The target was cysteine-rich DPF motif domain-containing protein 1-like isoform X1, from Mollusca, possibly a single domain of it.

Target sequence: MEENKRFLCHACKFSSTYQYFGTKPNFAKNIILMEDSYLCKDPFSAEGGFITLGSHCSMCQLSVCCSTECSLFYTKRFCIDCCKSKIEQFPQEIQQEILRKT

Starting minibinder: PSEEEVKRIADRVASRYAEDLAGFLTKDQLYDLVLRLGRVLKKNYDLTNQEMYDLLVQVMERAKRELKGVKGMTVPQTINFIKIIYLKVMAEQ

Structure prediction before any mutation:
């Protein structure tokens, strides 16, 4: 069961099991995520929280983790490759952030 | 800085951002946050002091590299990001 729910970051190949994908996790009724996200159990929390592993790139739809080497969040999540290929679509200060990633 | 001094700073940083939900992290504040998260992990996984130290070094190096020049990351996003780095480092052993 758990083995069939694996998240894979297509940028860095990090992989982890996840317990939920979506915006409205039942276990955290006061939270609505800004986008469909992969959540895993949080080993850093005594209260049974979750970690956001990543989501889908809004341009290419590949799953990518939250590492800044792999994706950037600006209103939505974009993988770094798509950020670079469409860099003119981002505000100037975000463009500077994108250019630093290489 | 002593272990107790670092703990005091990390507690101040976490408390401030929990109340404000907005803010800016310096490199020192980032180190304190990484250390605080590491202590929780040490207890939850029953890590030795050496295992904890090896993780902290790797996580701090990676976090500093990835966060260089990053803007607009909120405290919750930063906490989540550091947890992801911990998971990656642990998976790599």
């Amino acid at each position: 069961m758990e083995e069939n729910k694996r998240f894979l970051c297509h940028a860095c190949k990090f992989s982890s099991t996840y317990q939920y994908f979506g915006t409205k996790p039942n276990f955290a009724k006061n939270i609505i995520l800004m986008e469909d996200s992969y959540l895993c159990k949080d080993p850093f929390s005594a209260e049974g929280g979750f970690i956001t592993l990543g989501s889908h790139c809004s341009m290419c739809q590949l799953s990518v983790c939250c590492s800044t080497e792999c994706s950037l969040f600006y209103t939505k999540r974009f993988c770094i490759d798509c950020c670079k290929s469409k860099i003119e679509q981002f505000p100037q200060e975000i463009q500077q952030e994108i250019l630093r990633k290489t | 800085p002593s272990e107790e001094e670092v703990k005091r700073i990390a507690d101040r940083v976490a408390s401030r951002y929990a109340e404000d939900l907005a803010g800016f992290l310096t490199k020192d504040q980032l180190y304190d946050l990484v250390l605080r998260l590491g202590r929780v992990l040490k207890k939850n996984y029953d890590l030795t002091n050496q295992e904890m130290y090896d993780l902290l070094v790797q996580v701090m190096e990676r976090a500093k590299r990835e966060l260089k020049g990053v803007k607009g990351m909120t405290v919750p996003q930063t906490i989540n990001f550091i947890k992801i780095i911990y998971l990656k480092v642990m998976a790599e052993q």

Every structure and binding outcome here was predicted by a model rather than measured.

## Variant 1: R65E

R65E, in the binder's third helix, scored above the starting design and became the parent, the design on which further edits were made. Arg65 had formed a salt bridge with target Glu69, whereas Glu65 found no lasting partner. Binder Glu66 gained a hydrogen bond to target Ser67, while contacts with target Pro43 and Phe44 were lost. That exchange did not clearly explain the gain.

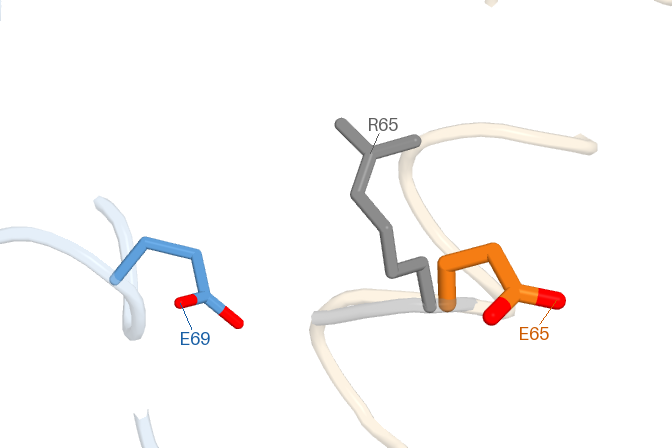
R65E beside target Glu69, with the old side chain gray, the new one orange and the target blue. These views use one predicted model apiece and draw its polar contacts as dashes; the description keeps to bonds found in a majority of the models.

## Variant 2: E66I

Next door in helix 3, E66I weakened predicted binding. Glu66 had hydrogen-bonded along the target loop of Ser67, Thr68 and Glu69; nonpolar isoleucine only rested against Glu69. Binder helix 4 also lost contacts, so the cost may have spread beyond the edited site.

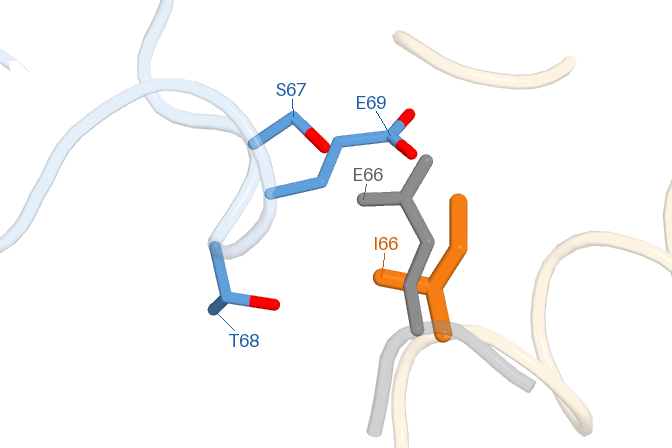
E66I with target Ser67, Thr68 and Glu69.

## Variant 3: E66S

E66S scored below the parent. Of the glutamate's contacts, serine kept only the hydrogen bond from its backbone to target Thr68. Though polar, it was perhaps too short to lie against target Glu69.

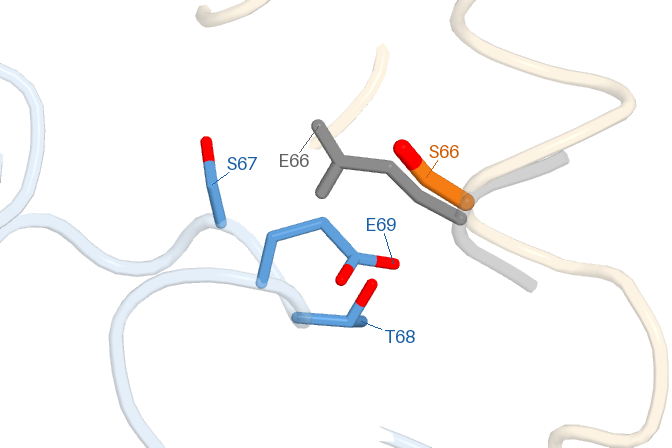
E66S with target Ser67, Thr68 and Glu69.

## Variant 4: E66K

With E66K, predicted binding was much weaker. Lysine kept the backbone bond to target Thr68 and lay against target Glu69, but lost the other hydrogen bonds. Despite their opposite charges, the two side chains formed no salt bridge.

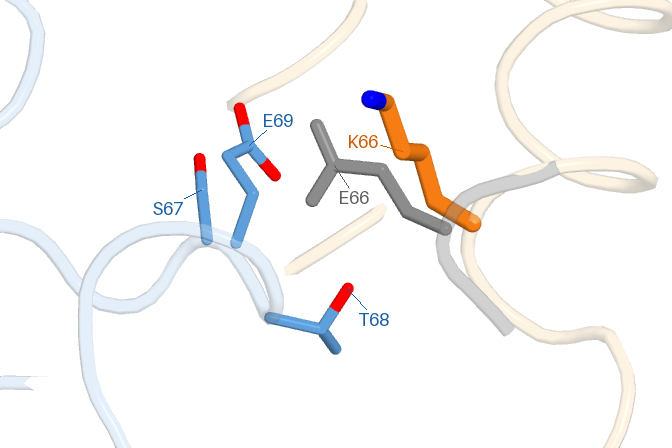
E66K with target Ser67, Thr68 and Glu69.

## Variant 5: L37M+F81K

L37M+F81K, in helices 2 and 4, scored below the parent. Met37 touched target Phe44, as leucine had. Lys81 traded the phenyl ring's packing against target Ser67 and Thr68 for a hydrogen bond to the backbone of target Cys66, and binder Glu66 lost some hydrogen bonds. Neither edit could be blamed alone.

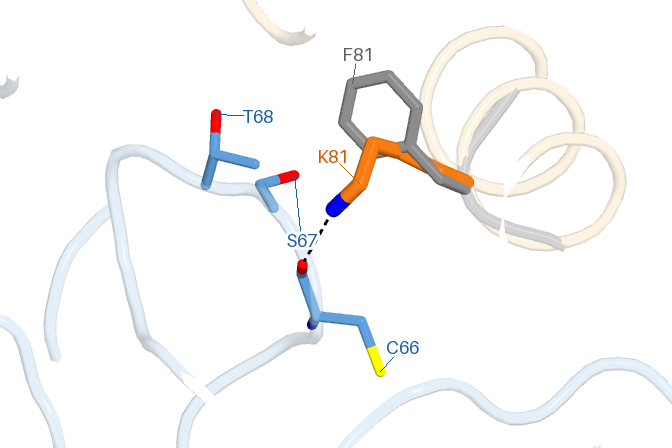
F81K with target Cys66, Ser67 and Thr68.

## Variant 6: N80L

N80L, in helix 4, scored far below the parent. Asn80 had nestled against target Thr52 and hydrogen-bonded to its backbone; leucine touched target Cys66 instead. A hydrocarbon side chain cannot satisfy a strand's polar backbone, which probably accounted for the drop.

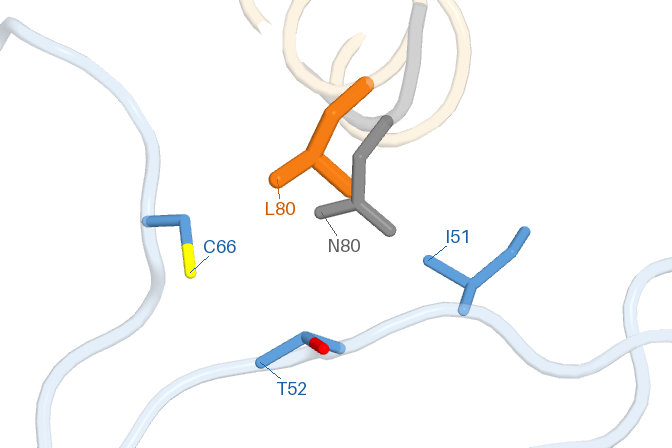
N80L with target Ile51, Thr52 and Cys66.

## Variant 7: K27R

K27R, in helix 2, made predicted binding much weaker. Neither side chain held a contact with the target, and the charge was unchanged. Binder Glu66 lost hydrogen bonds to target Ser67 and Glu69, but nothing at the edited site explained the result.

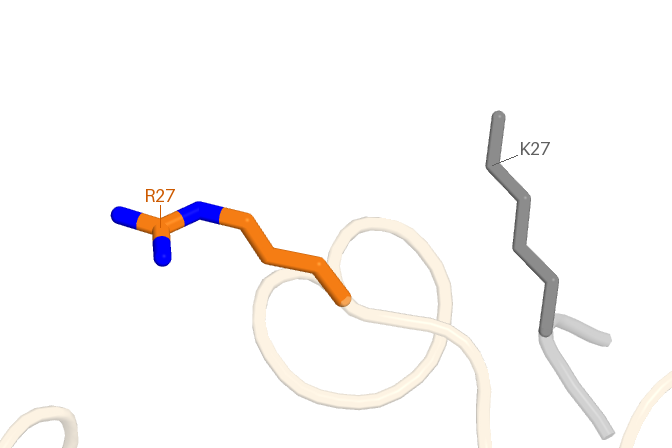
K27R, with the old binder laid onto the new pose and no target residue close enough to draw.

## Variant 8: E66D+K83R

E66D+K83R, in helices 3 and 4, scored far below the parent. The shorter Asp66 kept only its backbone bond to target Thr68 and put negative charge near target Glu69. Arg83 still touched target Ile51, but lost lysine's salt bridge to target Asp42 and its packing against Phe44. Both edits preserved charge, yet either could have spoiled the fit.

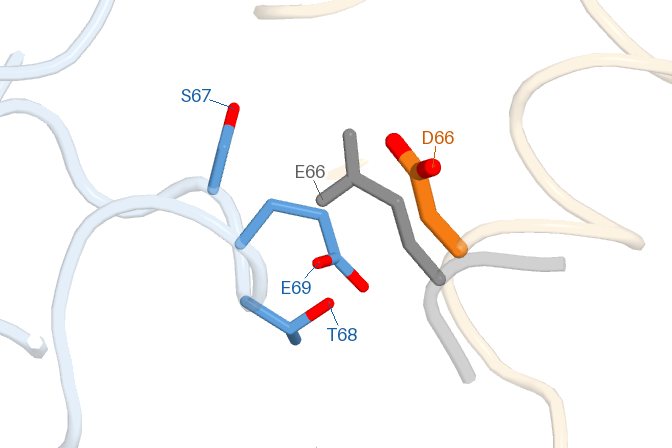
E66D with target Ser67, Thr68 and Glu69.

## Variant 9: K71Q

Predicted binding was much weaker with K71Q, in the loop before helix 4. Lys71 had only grazed target Glu97, and glutamine grazed both that residue and target Glu93, with the binder shifting position. A positive charge may have helped orient the loop near these acidic residues.

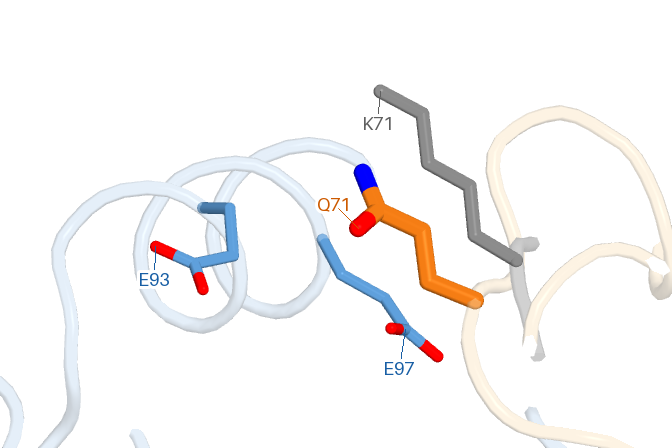
K71Q with target Glu93 and Glu97.

## Variant 10: L37F+I84L

L37F+I84L, in helices 2 and 4, strengthened predicted binding, and both edits entered the parent. Phe37 kept the contact with target Phe44, now between two aromatic residues. Leu84 left target Ile51, kept Leu53 and reached Phe14 and Cys66, while binder Lys88 and Ala91 gained packing. Better hydrophobic fit was a plausible cause, though the edits were not tested separately.

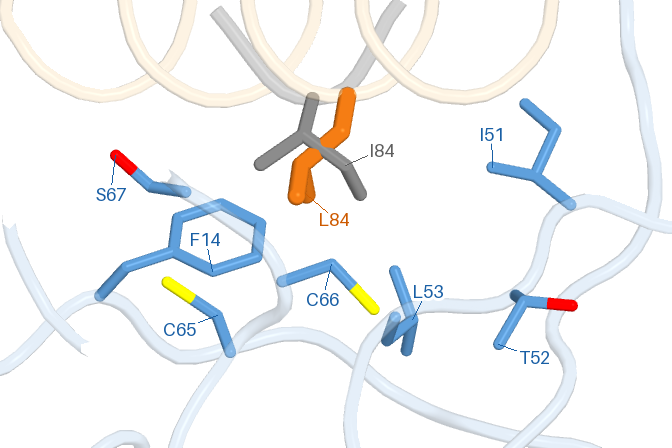
I84L among target residues including Phe14, Ile51, Leu53 and Cys66.

## Variant 11: E66H

E66H scored level with the new parent and was not kept. Histidine retained the backbone bond to target Thr68 and the packing against Glu69, but no other hydrogen bonds. The glutamate's extra bonds thus seemed dispensable, at least in this parent. Lysine had made the same contacts and fared much worse, so contacts alone did not explain this position.

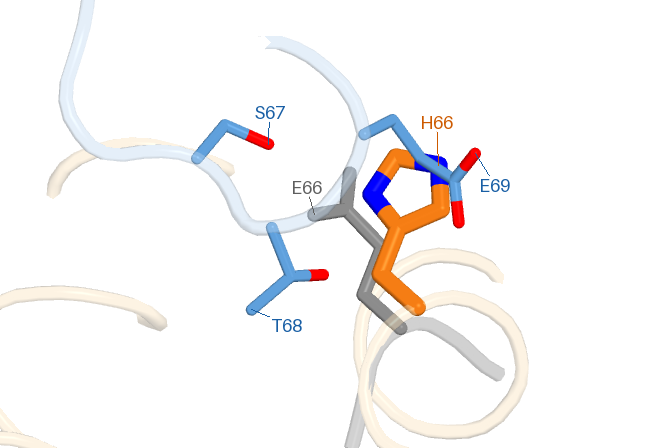
E66H with target Ser67, Thr68 and Glu69.

## Variant 12: G69N

G69N, in the loop after helix 3, left predicted binding about the same, and glycine stayed. Both residues merely brushed target Arg100, so the added amide apparently found nothing useful to do.

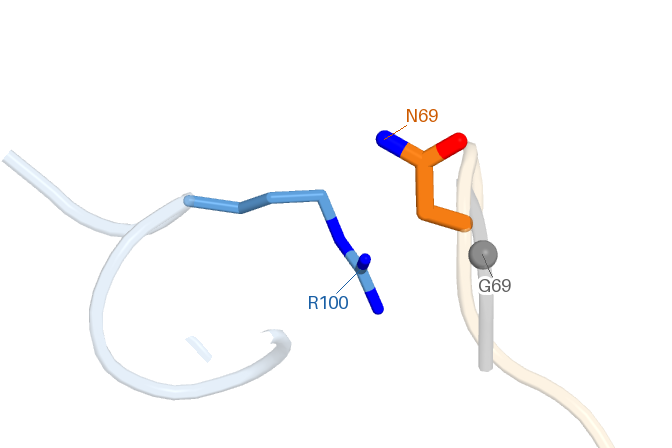
G69N with target Arg100.

## Variant 13: I85V

I85V, in helix 4, roughly matched the parent and was set aside. The smaller valine lost a faint contact with target Ser67. Binder Glu66 also lost hydrogen bonds to target Ser67 and Thr68, again suggesting that this parent could spare them.

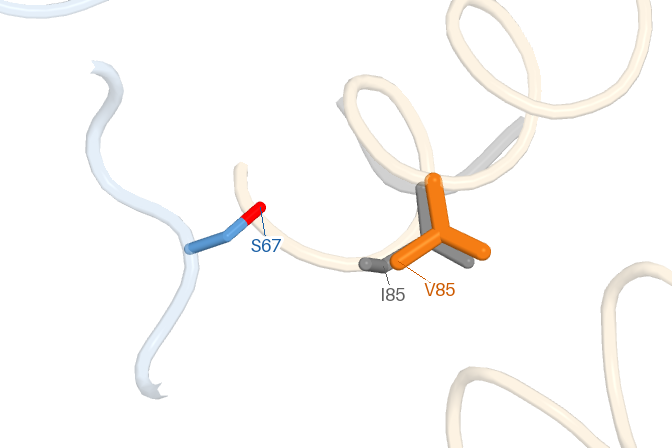
I85V with target Ser67.

## Variant 14: F81Q

F81Q, in helix 4, scored above the parent and was carried forward. Where phenylalanine had leaned on target Ser67 and Thr68, glutamine hydrogen-bonded to the backbone of target Cys66 and Thr68. Binder Gly69 also regained a backbone bond to target Arg100. A neutral amide probably suited this polar loop better than an aromatic ring.

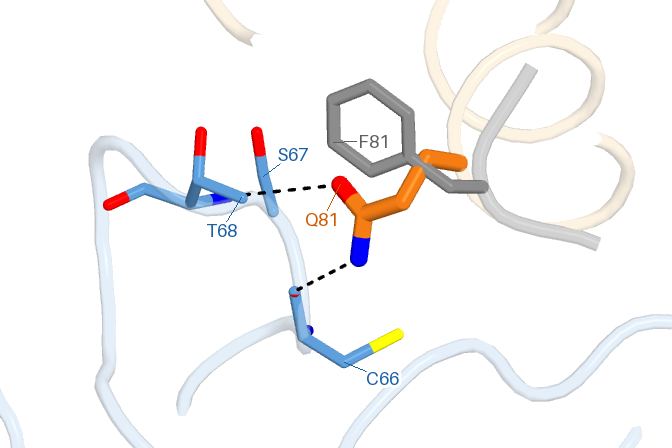
F81Q with target Cys66, Ser67 and Thr68.

## Variant 15: K68D

With K68D, in the loop after helix 3, predicted binding was essentially unchanged, and the parent stood. Both side chains only skimmed target Arg100, probably too loosely for the charge reversal to matter.

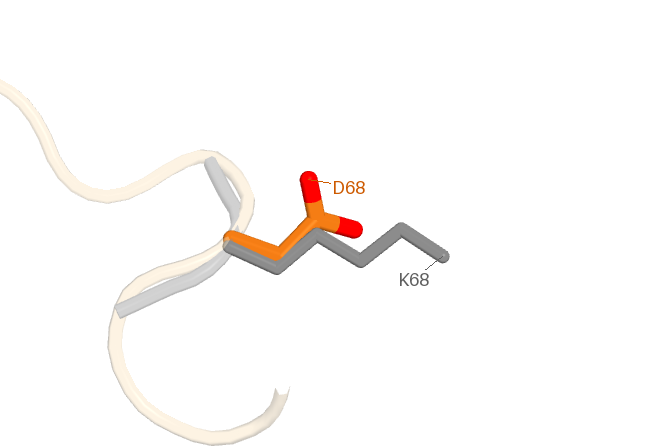
K68D, with no target residue close enough to draw.

## Variant 16: V70Y+L84H

V70Y+L84H, in that loop and helix 4, scored below the parent. Tyr70 kept valine's contact with target Thr68 and added hydrogen bonds to target Glu97 and Lys101. His84 kept leucine's partners, adding target Leu53 and a hydrogen bond to Ser67. Placing polar histidine against target Phe14 and Leu53 may have outweighed the extra contacts, although tyrosine could also have been responsible.

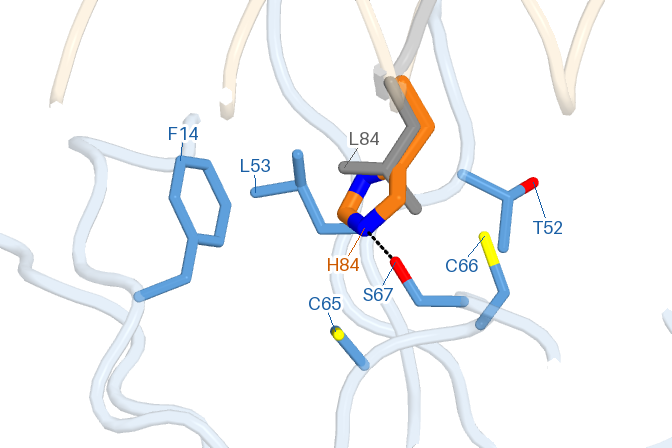
L84H among target residues including Phe14, Leu53, Cys66 and Ser67.

## Variant 17: Q81N

Q81N scored about even with the parent, which kept glutamine. The shorter asparagine lost the hydrogen bonds to the backbone of target Cys66 and Thr68 and hardly reached the loop. The earlier gain may therefore have owed more to replacing the ring with a neutral polar group than to those bonds.

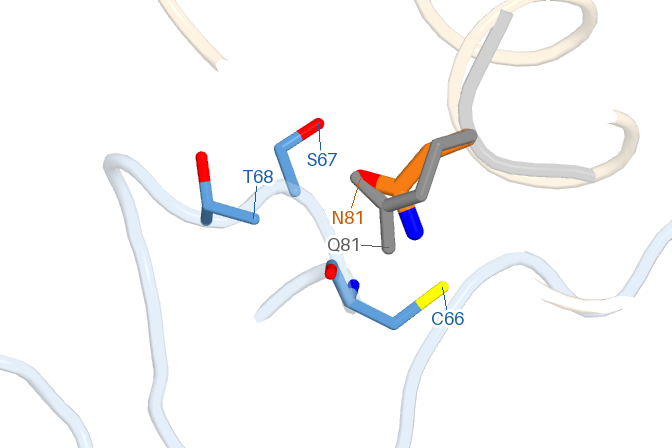
Q81N with target Cys66, Ser67 and Thr68.

## Variant 18: V34L+I82M

V34L+I82M, in helices 2 and 4, made little difference to predicted binding, and neither edit was kept. These positions had no lasting target contact before or after, and both stayed hydrophobic.

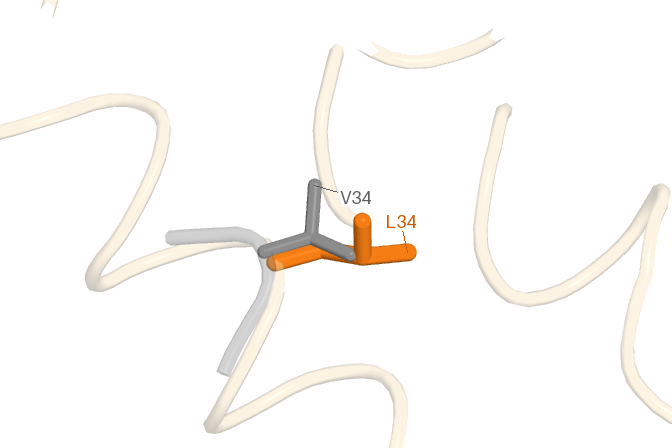
V34L, with no target residue close enough to draw.

## Variant 19: V70K+K88T

V70K+K88T scored far below the parent. In the binder's loop, Lys70 still touched target Thr68 and added a salt bridge to Glu97. In helix 4, Lys88 had lain against target Cys12 and Phe14 and hydrogen-bonded to Ser67, whereas threonine scarcely reached Phe14. Losing that long side chain was a plausible cause, but was not tested alone.

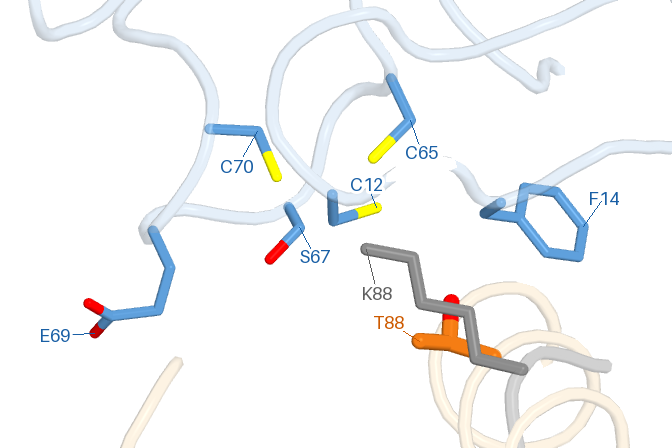
K88T among target residues including Cys12, Phe14 and Ser67.

## The design and its lessons

The best design was variant 14, carrying L37F+R65E+F81Q+I84L. It scored far above the start, and its interface was predicted with confidence.

Final sequence: PSEEEVKRIADRVASRYAEDLAGFLTKDQLYDLVLRFGRVLKKNYDLTNQEMYDLLVQVMERAKEELKGVKGMTVPQTINQIKLIYLKVMAEQ

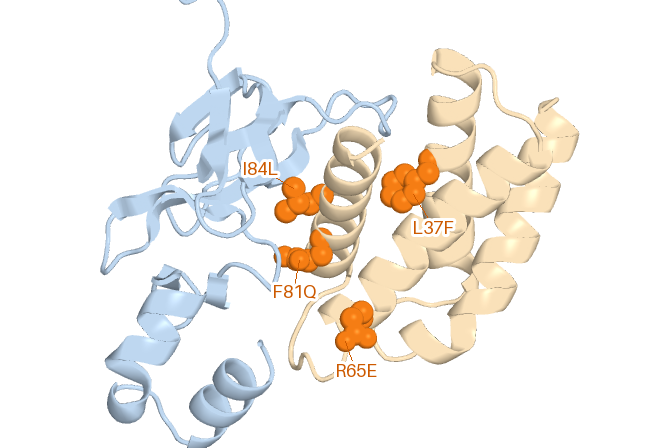
The final complex, with the target pale blue, the binder pale orange and side chains that differ from the start as orange spheres.

So what did this target want? The predictions favored an interface built mainly on binder helix 4. Asn80 supplied an amide for the backbone of target Thr52, and Lys83 a positive charge for target Asp42. Binder position 81 did best with a neutral amide facing the target's Cys66 to Thr68 loop. Binder Leu84, Leu87, Ala91 and the long stem of Lys88 offered nonpolar surface to target Phe14, while binder Arg36, Phe37, Val40 and Tyr86 gathered around target Phe44.

Elsewhere on the binder, the predictions favored glutamate over arginine at 65, glutamate or histidine at 66, and lysine at 27 and 71, with Val70 retained against target Thr68. They disfavored leucine at 80 and isoleucine, serine or lysine at 66. Paired edits also cast doubt on Lys81, Arg83, His84 and Thr88. Neither preserving a charge nor adding contacts was enough to ensure that predicted binding held.